Engineer: How does a small binding domain grip a surface that mixes acidic and basic side chains with greasy patches, and puts polar groups between them? Grease alone would leave the charges and polar groups unanswered, while charge alone would waste the patches. The target is ComF operon protein 3 from Haloplasma contractile, possibly just one domain of it, and the binder is a nanobody.

Target sequence: MTMQLNCLFCNKHMNQRIRWVNLFSIKQDVICVNCKSKLERINGGCIRCNKKTDQDICPDCKYWIHHPKTRDIPLQNKSLYHYNDLAKLIMERVKFKGDCKLLDAFKRDVNEFFEMNFSPLNYVIIPTPITEERLYERGFNQAAYLIRDLPYEQQNIFIKISNEKQSKKDKWERLTLKKQFSIDNTIKLSDKKVILVDDLYTTGSTIHNMARELMSNGYQKEICSFTLFRG

Starting nanobody sequence: EVQLAESGGGLVEPGGSLRLSCAASGRTFGNYNMGWGRQAPGKQRELVATIYFAGGTDYVDSVKGRFTISRDNAKNTVYLQMNSLKPEDTAVYYCNARDVLRIKRGATSWGQGTQVTVSS

Structure prediction before any mutation:
């Protein structure tokens, strides 16, 4: 049986040889060698967020560790890939054309990262929520899709707030730290250490606001976060 | 690449204690999972303790409760506190570093080793 496949990223035709291993498994190459080579794996960087930098801690993270509302958050973020031009195109297709299959290109690397870095007995994974409106339009939550097959306990405890109508509070708080999330009170938070998951880390605002909400609800352990891309 | 230098080995009586240190070169020490392996005469090297970048630890059963791994990211140093030492703990102890983002075989570094001898 011969299948002709197009690269999920660039749509270039790919020839795949059928072998007995492929016949008895669902493993197939989904991206061509050229596109795979354009994915830029992160190597080092800021120890807190993986931003490319010559410093141990980047300026973005220095902001967070000195800000009164975030300085006590014990957070570390790791990301797999730089948010380069190819990554931007991929995420545009995922978010605006609902092309969730593109994320399958990263499944092996995501699984290996979690398996190699987190002891499986002590962590719960919590994906960034999506509003009901966005879920209807897009058809899936991309953060939840990334982790769907991981063998860890997973909780969907966050509710994303679609607007903030009642606040005339301090302009600085509105510009830097907004209430973006609440915790679903019907879910008991796990006793395990938390790994927050999102698709992209840019300034860290989303992850820090999720972490603040956890801590305001009694969570006091370390917080790790994982994103596919670092912008 | 990270370079690793172990120290603190020596001769100790059964029931005694030693503390091993491993100094790592590099600005990105916090991006490594660190560990200690050991190789006894005539045996294969075994990883006996790991401390992950996020602070979790793993131990082989033979050292649980006796050995404690720790790290100081500010000093780029990982430690192994070894208590209640037994003759079976006699080995060359090696520091180990694995890049948390590069999960393939080439991401692992080992030090030169330090001898620990437990005998009366």

Analyst: The modelled site brings together helix residues such as Asp109, Glu112, Phe113, Glu115, Met116 and Asn117, the strand residues Gln76 and Lys78, and loops around Arg41 and Gly45. All three of the nanobody's binding loops (CDRs) take part. In CDR1, Asn31 hydrogen-bonds to Lys78 and to the backbone of Gly45, and Asn33 hydrogen-bonds to Asn117. In CDR2, Phe53 lies on Lys78, Asn117 and Phe118. CDR3 runs along the helices. Numbers simply count along each chain, so they are not standard antibody numbering. Every gain, loss and neutral result discussed here is a computed estimate, as are the structures; none is a measurement.

Engineer: The first step is in CDR1: Arg27→Ile. The starting design is the reference. What happens when that charge goes?

Analyst: The swap is predicted to be helpful, so Ile27 is carried forward. In the starting model, the binder's Arg27 forms a salt bridge with the target's Asp56 and a hydrogen bond to the backbone of Asp54. Ile27 has no steady target contact. Elsewhere, Asn31 now packs against Ile47, Phe53 against Gln76 and Val100 against Phe113. Perhaps that added packing outweighs the lost charge pairing, but the contacts alone don't prove it.

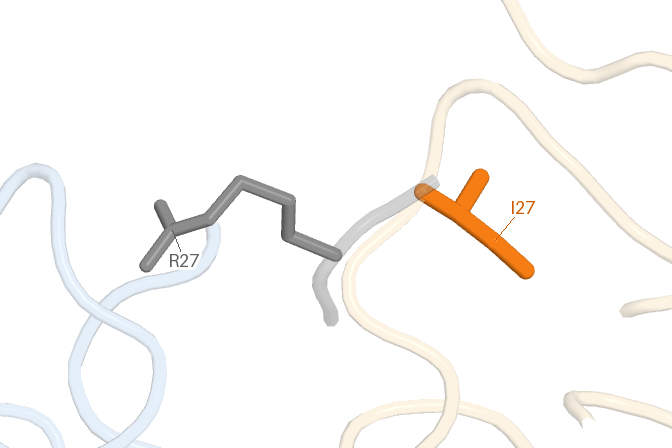
Arg27→Ile, with the old binder laid onto the new pose: the old side chain is gray and the new one orange, the target is blue, and no target residue is close enough to be drawn. These views use one predicted model apiece and draw its polar contacts as dashes; the discussion ignores those that don't recur across predictions.

Engineer: Next comes Ile103→Leu in CDR3, one greasy side chain for another of the same size. Does it matter?

Analyst: It does: Leu103 outperforms the reference in silico and joins it. Ile103 packs on the target's Glu112, whereas Leu103 reaches Arg41 and Asp109 as well. There is a cost next door, where the binder's Arg102 loses its hydrogen bond to Asn43. Since size and polarity hardly change, the different shape of leucine probably accounts for the broader packing.

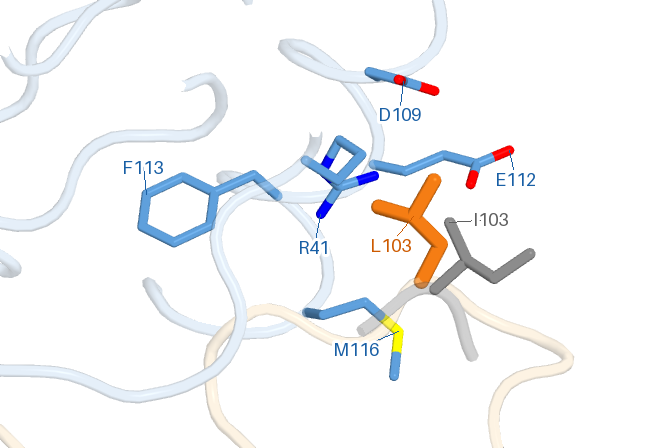
Ile103→Leu, shown with target residues Arg41, Asp109, Glu112, Phe113 and Met116.

Engineer: Now CDR2, with Phe53→Ile. Could a smaller, non-aromatic side chain do the same job?

Analyst: The swap is predicted to be strongly harmful, and Phe53 stays. In the reference, its ring packs on five target residues: Gln76, Lys78, Asn117, Phe118 and Cys224. With Ile53, the prediction doesn't settle on a dependable way of docking, so no new contacts can be read. A likely reason is that isoleucine, smaller and without a ring, can't cover so wide a patch.

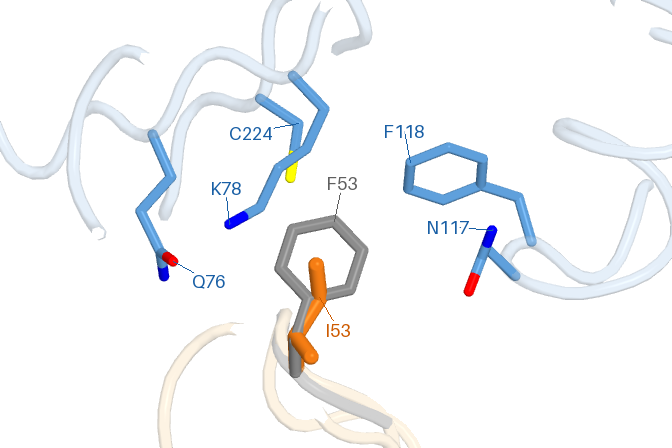
Phe53→Ile, with the variant laid onto the earlier design's pose, beside target residues Gln76, Lys78, Asn117, Phe118 and Cys224.

Engineer: Back in CDR3, Lys104→His replaces a firmly positive side chain with one that is mostly neutral near neutral pH. How does it fare?

Analyst: Predicted affinity is much lower, so the reference keeps Lys104. That lysine makes a salt bridge with the target's Glu115 and packs on both Glu115 and Met116. The histidine version gives no binding arrangement that can be trusted. Weaker positive charge beside an acidic helix is a reasonable suspect.

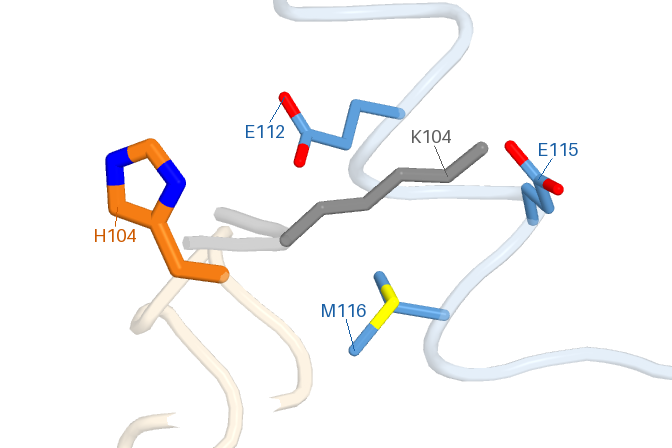
Lys104→His, with target residues Glu112, Glu115 and Met116.

Engineer: Phe53→Thr returns to the CDR2 position, this time with a small side chain that carries a hydroxyl. Does polarity help there?

Analyst: No, the swap is predicted to be severely deleterious and is dropped. Phe53 would give up its packing on Gln76, Lys78, Asn117, Phe118 and Cys224, and the model with Thr53 offers no reliable pose to replace it. Threonine is both smaller and more polar than phenylalanine, so it is poorly equipped to fill the same space.

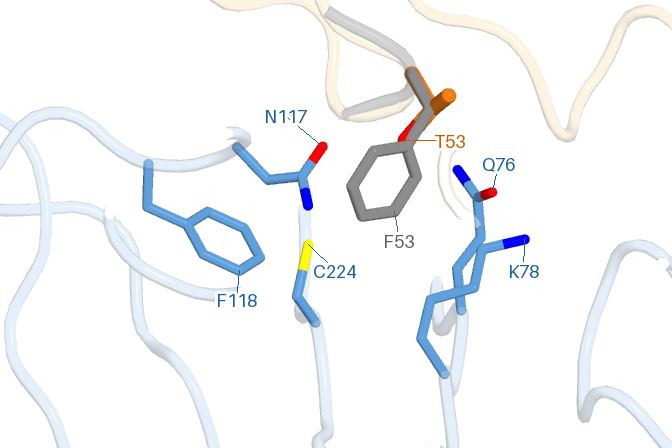
Phe53→Thr, with the variant laid onto the earlier design's pose, beside target residues Gln76, Lys78, Asn117, Phe118 and Cys224.

Engineer: What about Val100→Thr in CDR3? The two side chains are close in size, but one has a hydroxyl.

Analyst: Thr100 underperforms the reference in silico, and Val100 is kept. Valine packs on the target's Lys78 and Phe113, while its backbone hydrogen-bonds to Asn117. With threonine the backbone bond survives but the side-chain packing goes. Leu103 picks up contact with Phe113, evidently without making up the difference. Because size barely changes, the added polarity is the likelier problem.

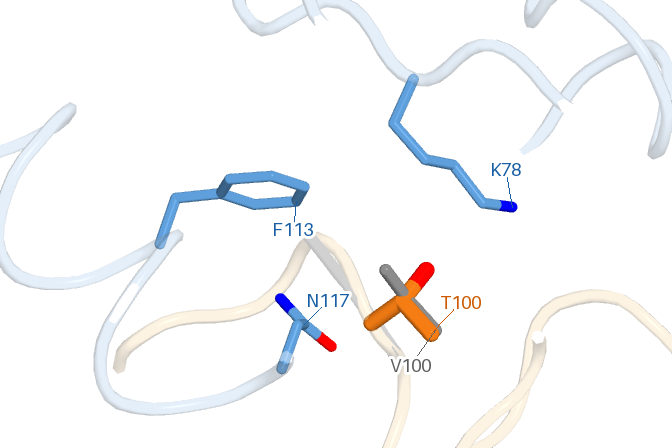
Val100→Thr, shown with target residues Lys78, Phe113 and Asn117.

Engineer: Ala54→Gly, in CDR2, removes a single methyl group. Is that small enough to pass unnoticed?

Analyst: Far from it: the swap is predicted to be strongly harmful, and Ala54 remains. The contacts don't explain why. Ala54 only grazes the target, near Gln76, Tyr123, Lys193 and Cys224, and Gly54 makes similarly faint contact with Gln76, Glu222 and Cys224. The backbone of the binder's Gly30 even gains a hydrogen bond to Lys78. The size of the drop is clear, but its cause is not.

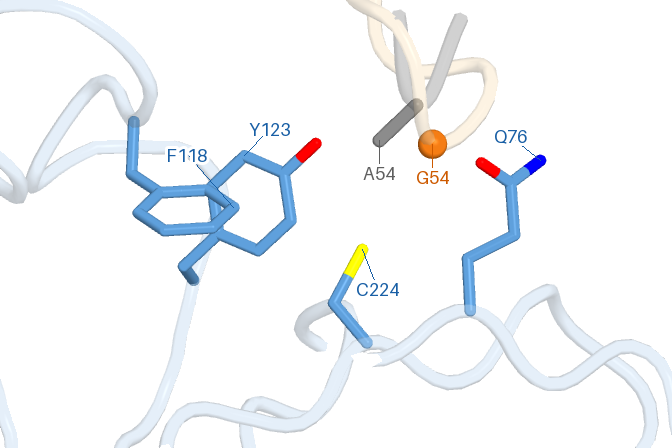
Ala54→Gly, with target residues Gln76, Phe118, Tyr123 and Cys224.

Engineer: Lys104→Arg goes back to the lysine in CDR3 but keeps the positive charge. Is that enough?

Analyst: It appears so: the swap is predicted to be neutral. With no gain to bank, the reference keeps Lys104. Lysine packs on Glu115 and Met116 and pairs with Glu115's charge, whereas Arg104 makes only light contact with Glu112 and Met116. Histidine at this position does far worse, so a full positive charge near these acids may matter more than one exact pairing.

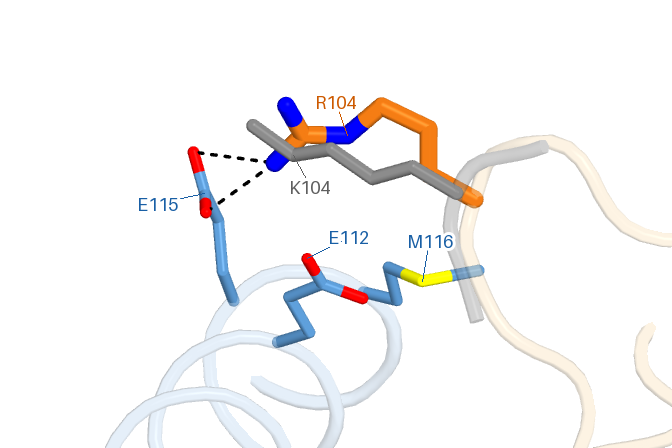
Lys104→Arg, with target residues Glu112, Glu115 and Met116.

Engineer: Arg98→Asn, also in CDR3, trades a long, charged side chain for a short, neutral one that can still hydrogen-bond. What is the result?

Analyst: Predicted affinity is lower, and Arg98 stays. Its side chain hydrogen-bonds to the backbone of the target's Met116 and packs on that residue; Asn98 has no steady contact with the target. Elsewhere, Lys104 adds packing on Glu112, but the binder's Arg105 comes close to the target's Arg108, setting like charges side by side. Asparagine is probably too short to replace what arginine does.

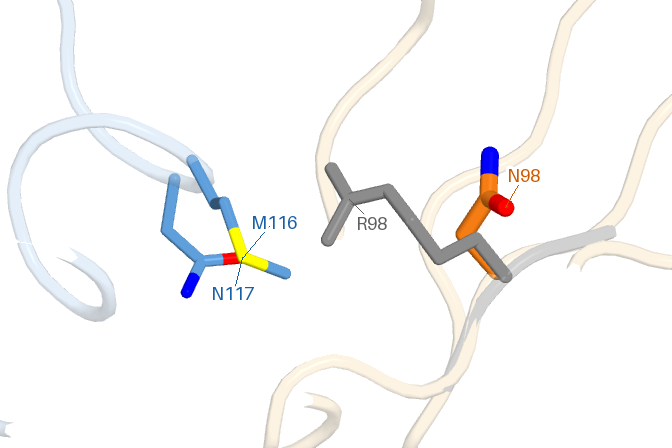
Arg98→Asn, with target residues Met116 and Asn117.

Engineer: Leucine at 103 is already in the reference. Does Leu103→Trp, with a much larger greasy surface, build on it?

Analyst: It underperforms badly in silico, so Leu103 is retained. Leucine packs on Arg41, Asp109 and Glu112. The tryptophan variant has no credible docked arrangement, so it can't be said to make useful contacts of its own. The simplest inference is bulk: the space that suits leucine may not admit a large double ring.

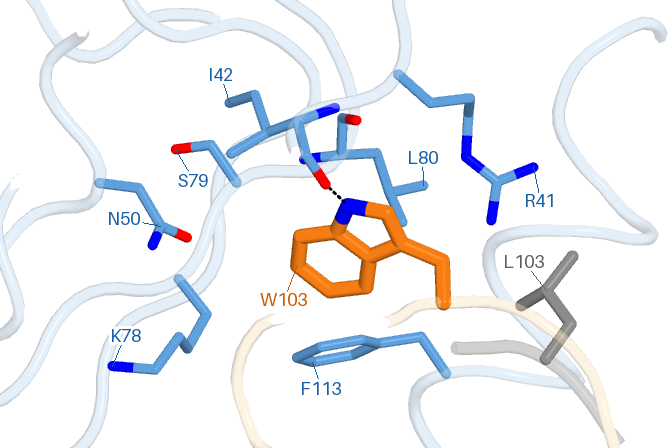
Leu103→Trp, with target residues Arg41, Ile42, Asn50, Lys78, Ser79, Leu80 and Phe113.

Engineer: In CDR1, Asn33→Ile exchanges a polar side chain for a greasy one. Can packing stand in for a hydrogen bond?

Analyst: Not in this prediction. The swap is expected to be highly deleterious, and Asn33 is kept. Asparagine hydrogen-bonds to the target's Asn117, something an isoleucine side chain cannot do. The model finds no convincing pose for the variant. Leaving a polar partner unanswered is a plausible cause.

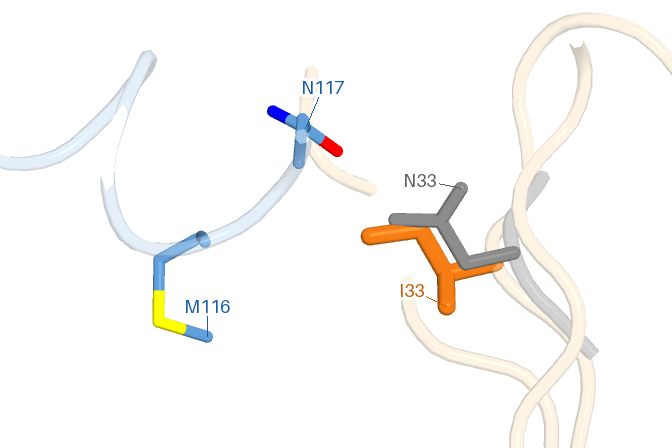
Asn33→Ile, with the variant laid onto the earlier design's pose, beside target residues Met116 and Asn117.

Engineer: Phe53→Leu tries another greasy side chain in CDR2. Is leucine close enough to phenylalanine?

Analyst: Apparently not: predicted affinity falls sharply, and Phe53 holds its place. The reference ring touches Gln76, Lys78, Asn117, Phe118 and Cys224, while Leu53 yields no well-defined complex. Isoleucine, threonine and leucine all fail here by a wide margin. Being greasy is therefore not sufficient, and the broad aromatic ring seems to be what counts.

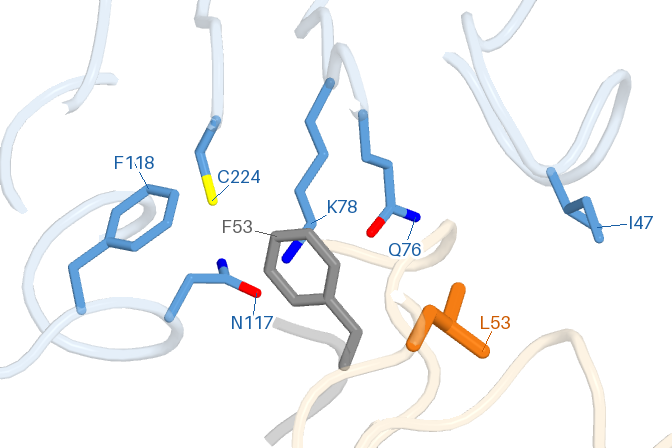
Phe53→Leu, with target residues Ile47, Gln76, Lys78, Asn117, Phe118 and Cys224.

Engineer: Asn33→Ser keeps a hydrogen-bonding group in CDR1 but shortens the side chain. Does that preserve the link to the target?

Analyst: The swap is predicted to be very harmful, so the reference still has Asn33. Its hydrogen bond to Asn117 has no visible replacement, because the serine model doesn't converge on a trustworthy pose. Serine is polar, so polarity alone doesn't satisfy this position. Its shorter reach may be the shortfall.

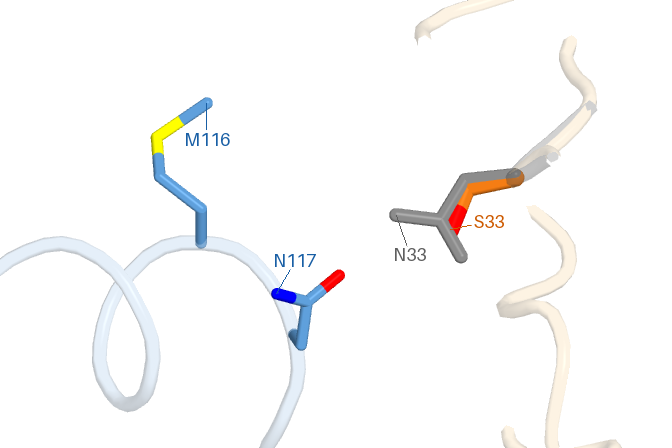
Asn33→Ser, with the variant laid onto the earlier design's pose, beside target residues Met116 and Asn117.

Engineer: Nearby in CDR1 is Asn31→Ile. Asn31 already packs on Ile47, so would a greasy side chain suit it?

Analyst: It is predicted to be strongly deleterious, and Asn31 stays. Besides packing on Ile47, asparagine hydrogen-bonds to Lys78 and to the backbone of Gly45. Isoleucine could offer grease, but its side chain can form neither bond, and the prediction gives no dependable pose. Losing that polar pairing is the likely trouble.

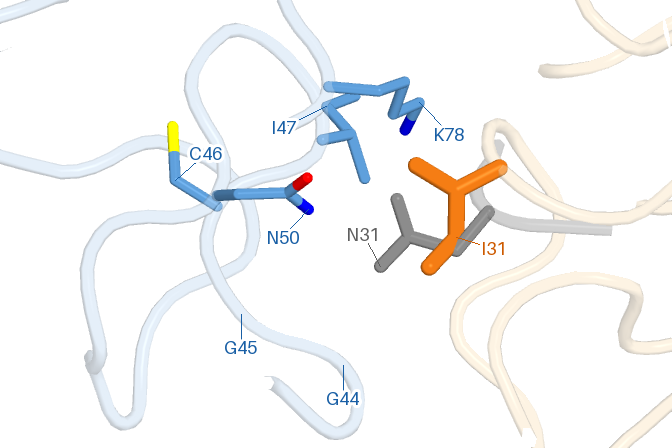
Asn31→Ile, with the variant laid onto the earlier design's pose, beside target residues Gly44, Gly45, Cys46, Ile47, Asn50 and Lys78.

Engineer: Arg102→Leu removes a charge from CDR3, at a residue with no steady target contact in the reference. Is there anything to gain?

Analyst: There is: Leu102 outperforms the reference in silico and is carried forward. It makes no steady contact either, so any benefit must be indirect. Lys104 now packs on Glu112 too, but Arg105 sits near the target's Arg108, a pairing of like charges that should not help. These changes don't fully account for the gain.

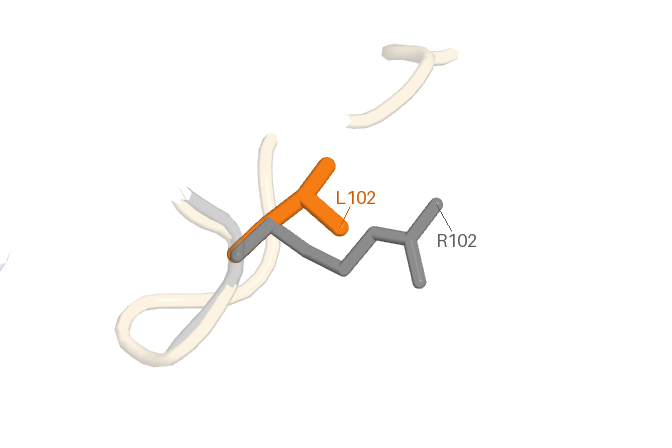
Arg102→Leu, with no target residue close enough to be drawn.

Engineer: Gly55→Ser adds a small polar side chain to CDR2, where glycine has no steady contact. Does it find a partner?

Analyst: Hardly, and the swap is predicted to be neutral, so Gly55 remains in the reference. Ser55 comes only lightly into contact with the target's Glu222. So faint a touch fits the absence of any real change.

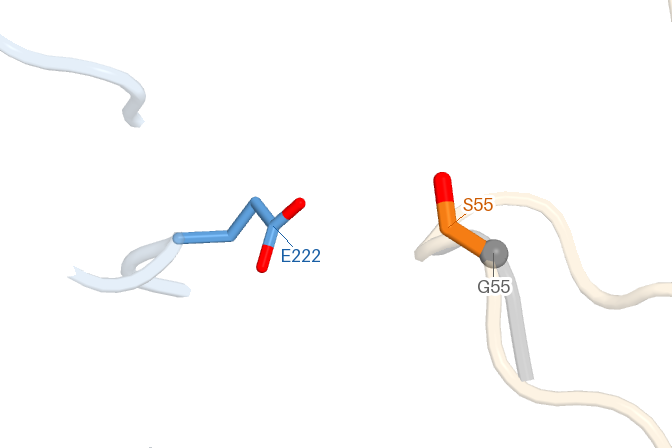
Gly55→Ser, with target residue Glu222.

Engineer: With all the swaps considered, which design comes out best?

Analyst: The best is the reference as it now stands: the starting nanobody with Arg27→Ile, Ile103→Leu and Arg102→Leu. Together they give a large predicted improvement over the start, with a confidently modelled interface.

Best design sequence: EVQLAESGGGLVEPGGSLRLSCAASGITFGNYNMGWGRQAPGKQRELVATIYFAGGTDYVDSVKGRFTISRDNAKNTVYLQMNSLKPEDTAVYYCNARDVLLLKRGATSWGQGTQVTVSS

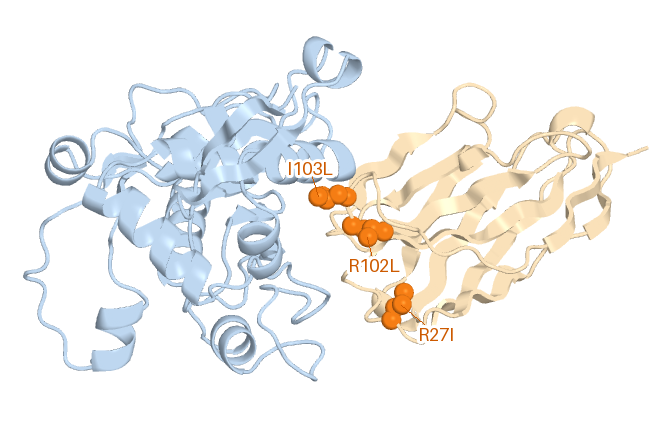
The whole final complex, with the target in pale blue, the binder in pale orange and the side chains that differ from the start as orange spheres.

Engineer: What, then, does this target want from a binder?

Analyst: The predictions favor a broad aromatic at 53, where phenylalanine covers the patch around Lys78, Asn117 and Phe118; smaller side chains, greasy or polar, all do far worse. They favor asparagine at 31 and 33, facing Lys78, Gly45 and Asn117. Isoleucine fails at both, and serine fails at 33.

In CDR3, position 98 favors a long side chain such as arginine, which can reach Met116's backbone, over the shorter asparagine. Position 100 favors greasy valine over threonine. Position 103 wants a mid-sized greasy side chain, with leucine ahead of isoleucine and tryptophan far behind. Position 104, near Glu112 and Glu115, accepts lysine or arginine but not histidine.

Some lessons lie outside the main contacts. Replacing arginine with a greasy residue is predicted to help at both 27 and 102, though neither new side chain holds the target steadily, so the reasons remain uncertain. Ala54 is best left alone, even though its contacts don't show why glycine does so poorly. Position 55 tolerates serine without benefiting. Overall, the predictions favor keeping the aromatic and polar anchors, matching acids with full positive charge, and avoiding excess bulk at 103.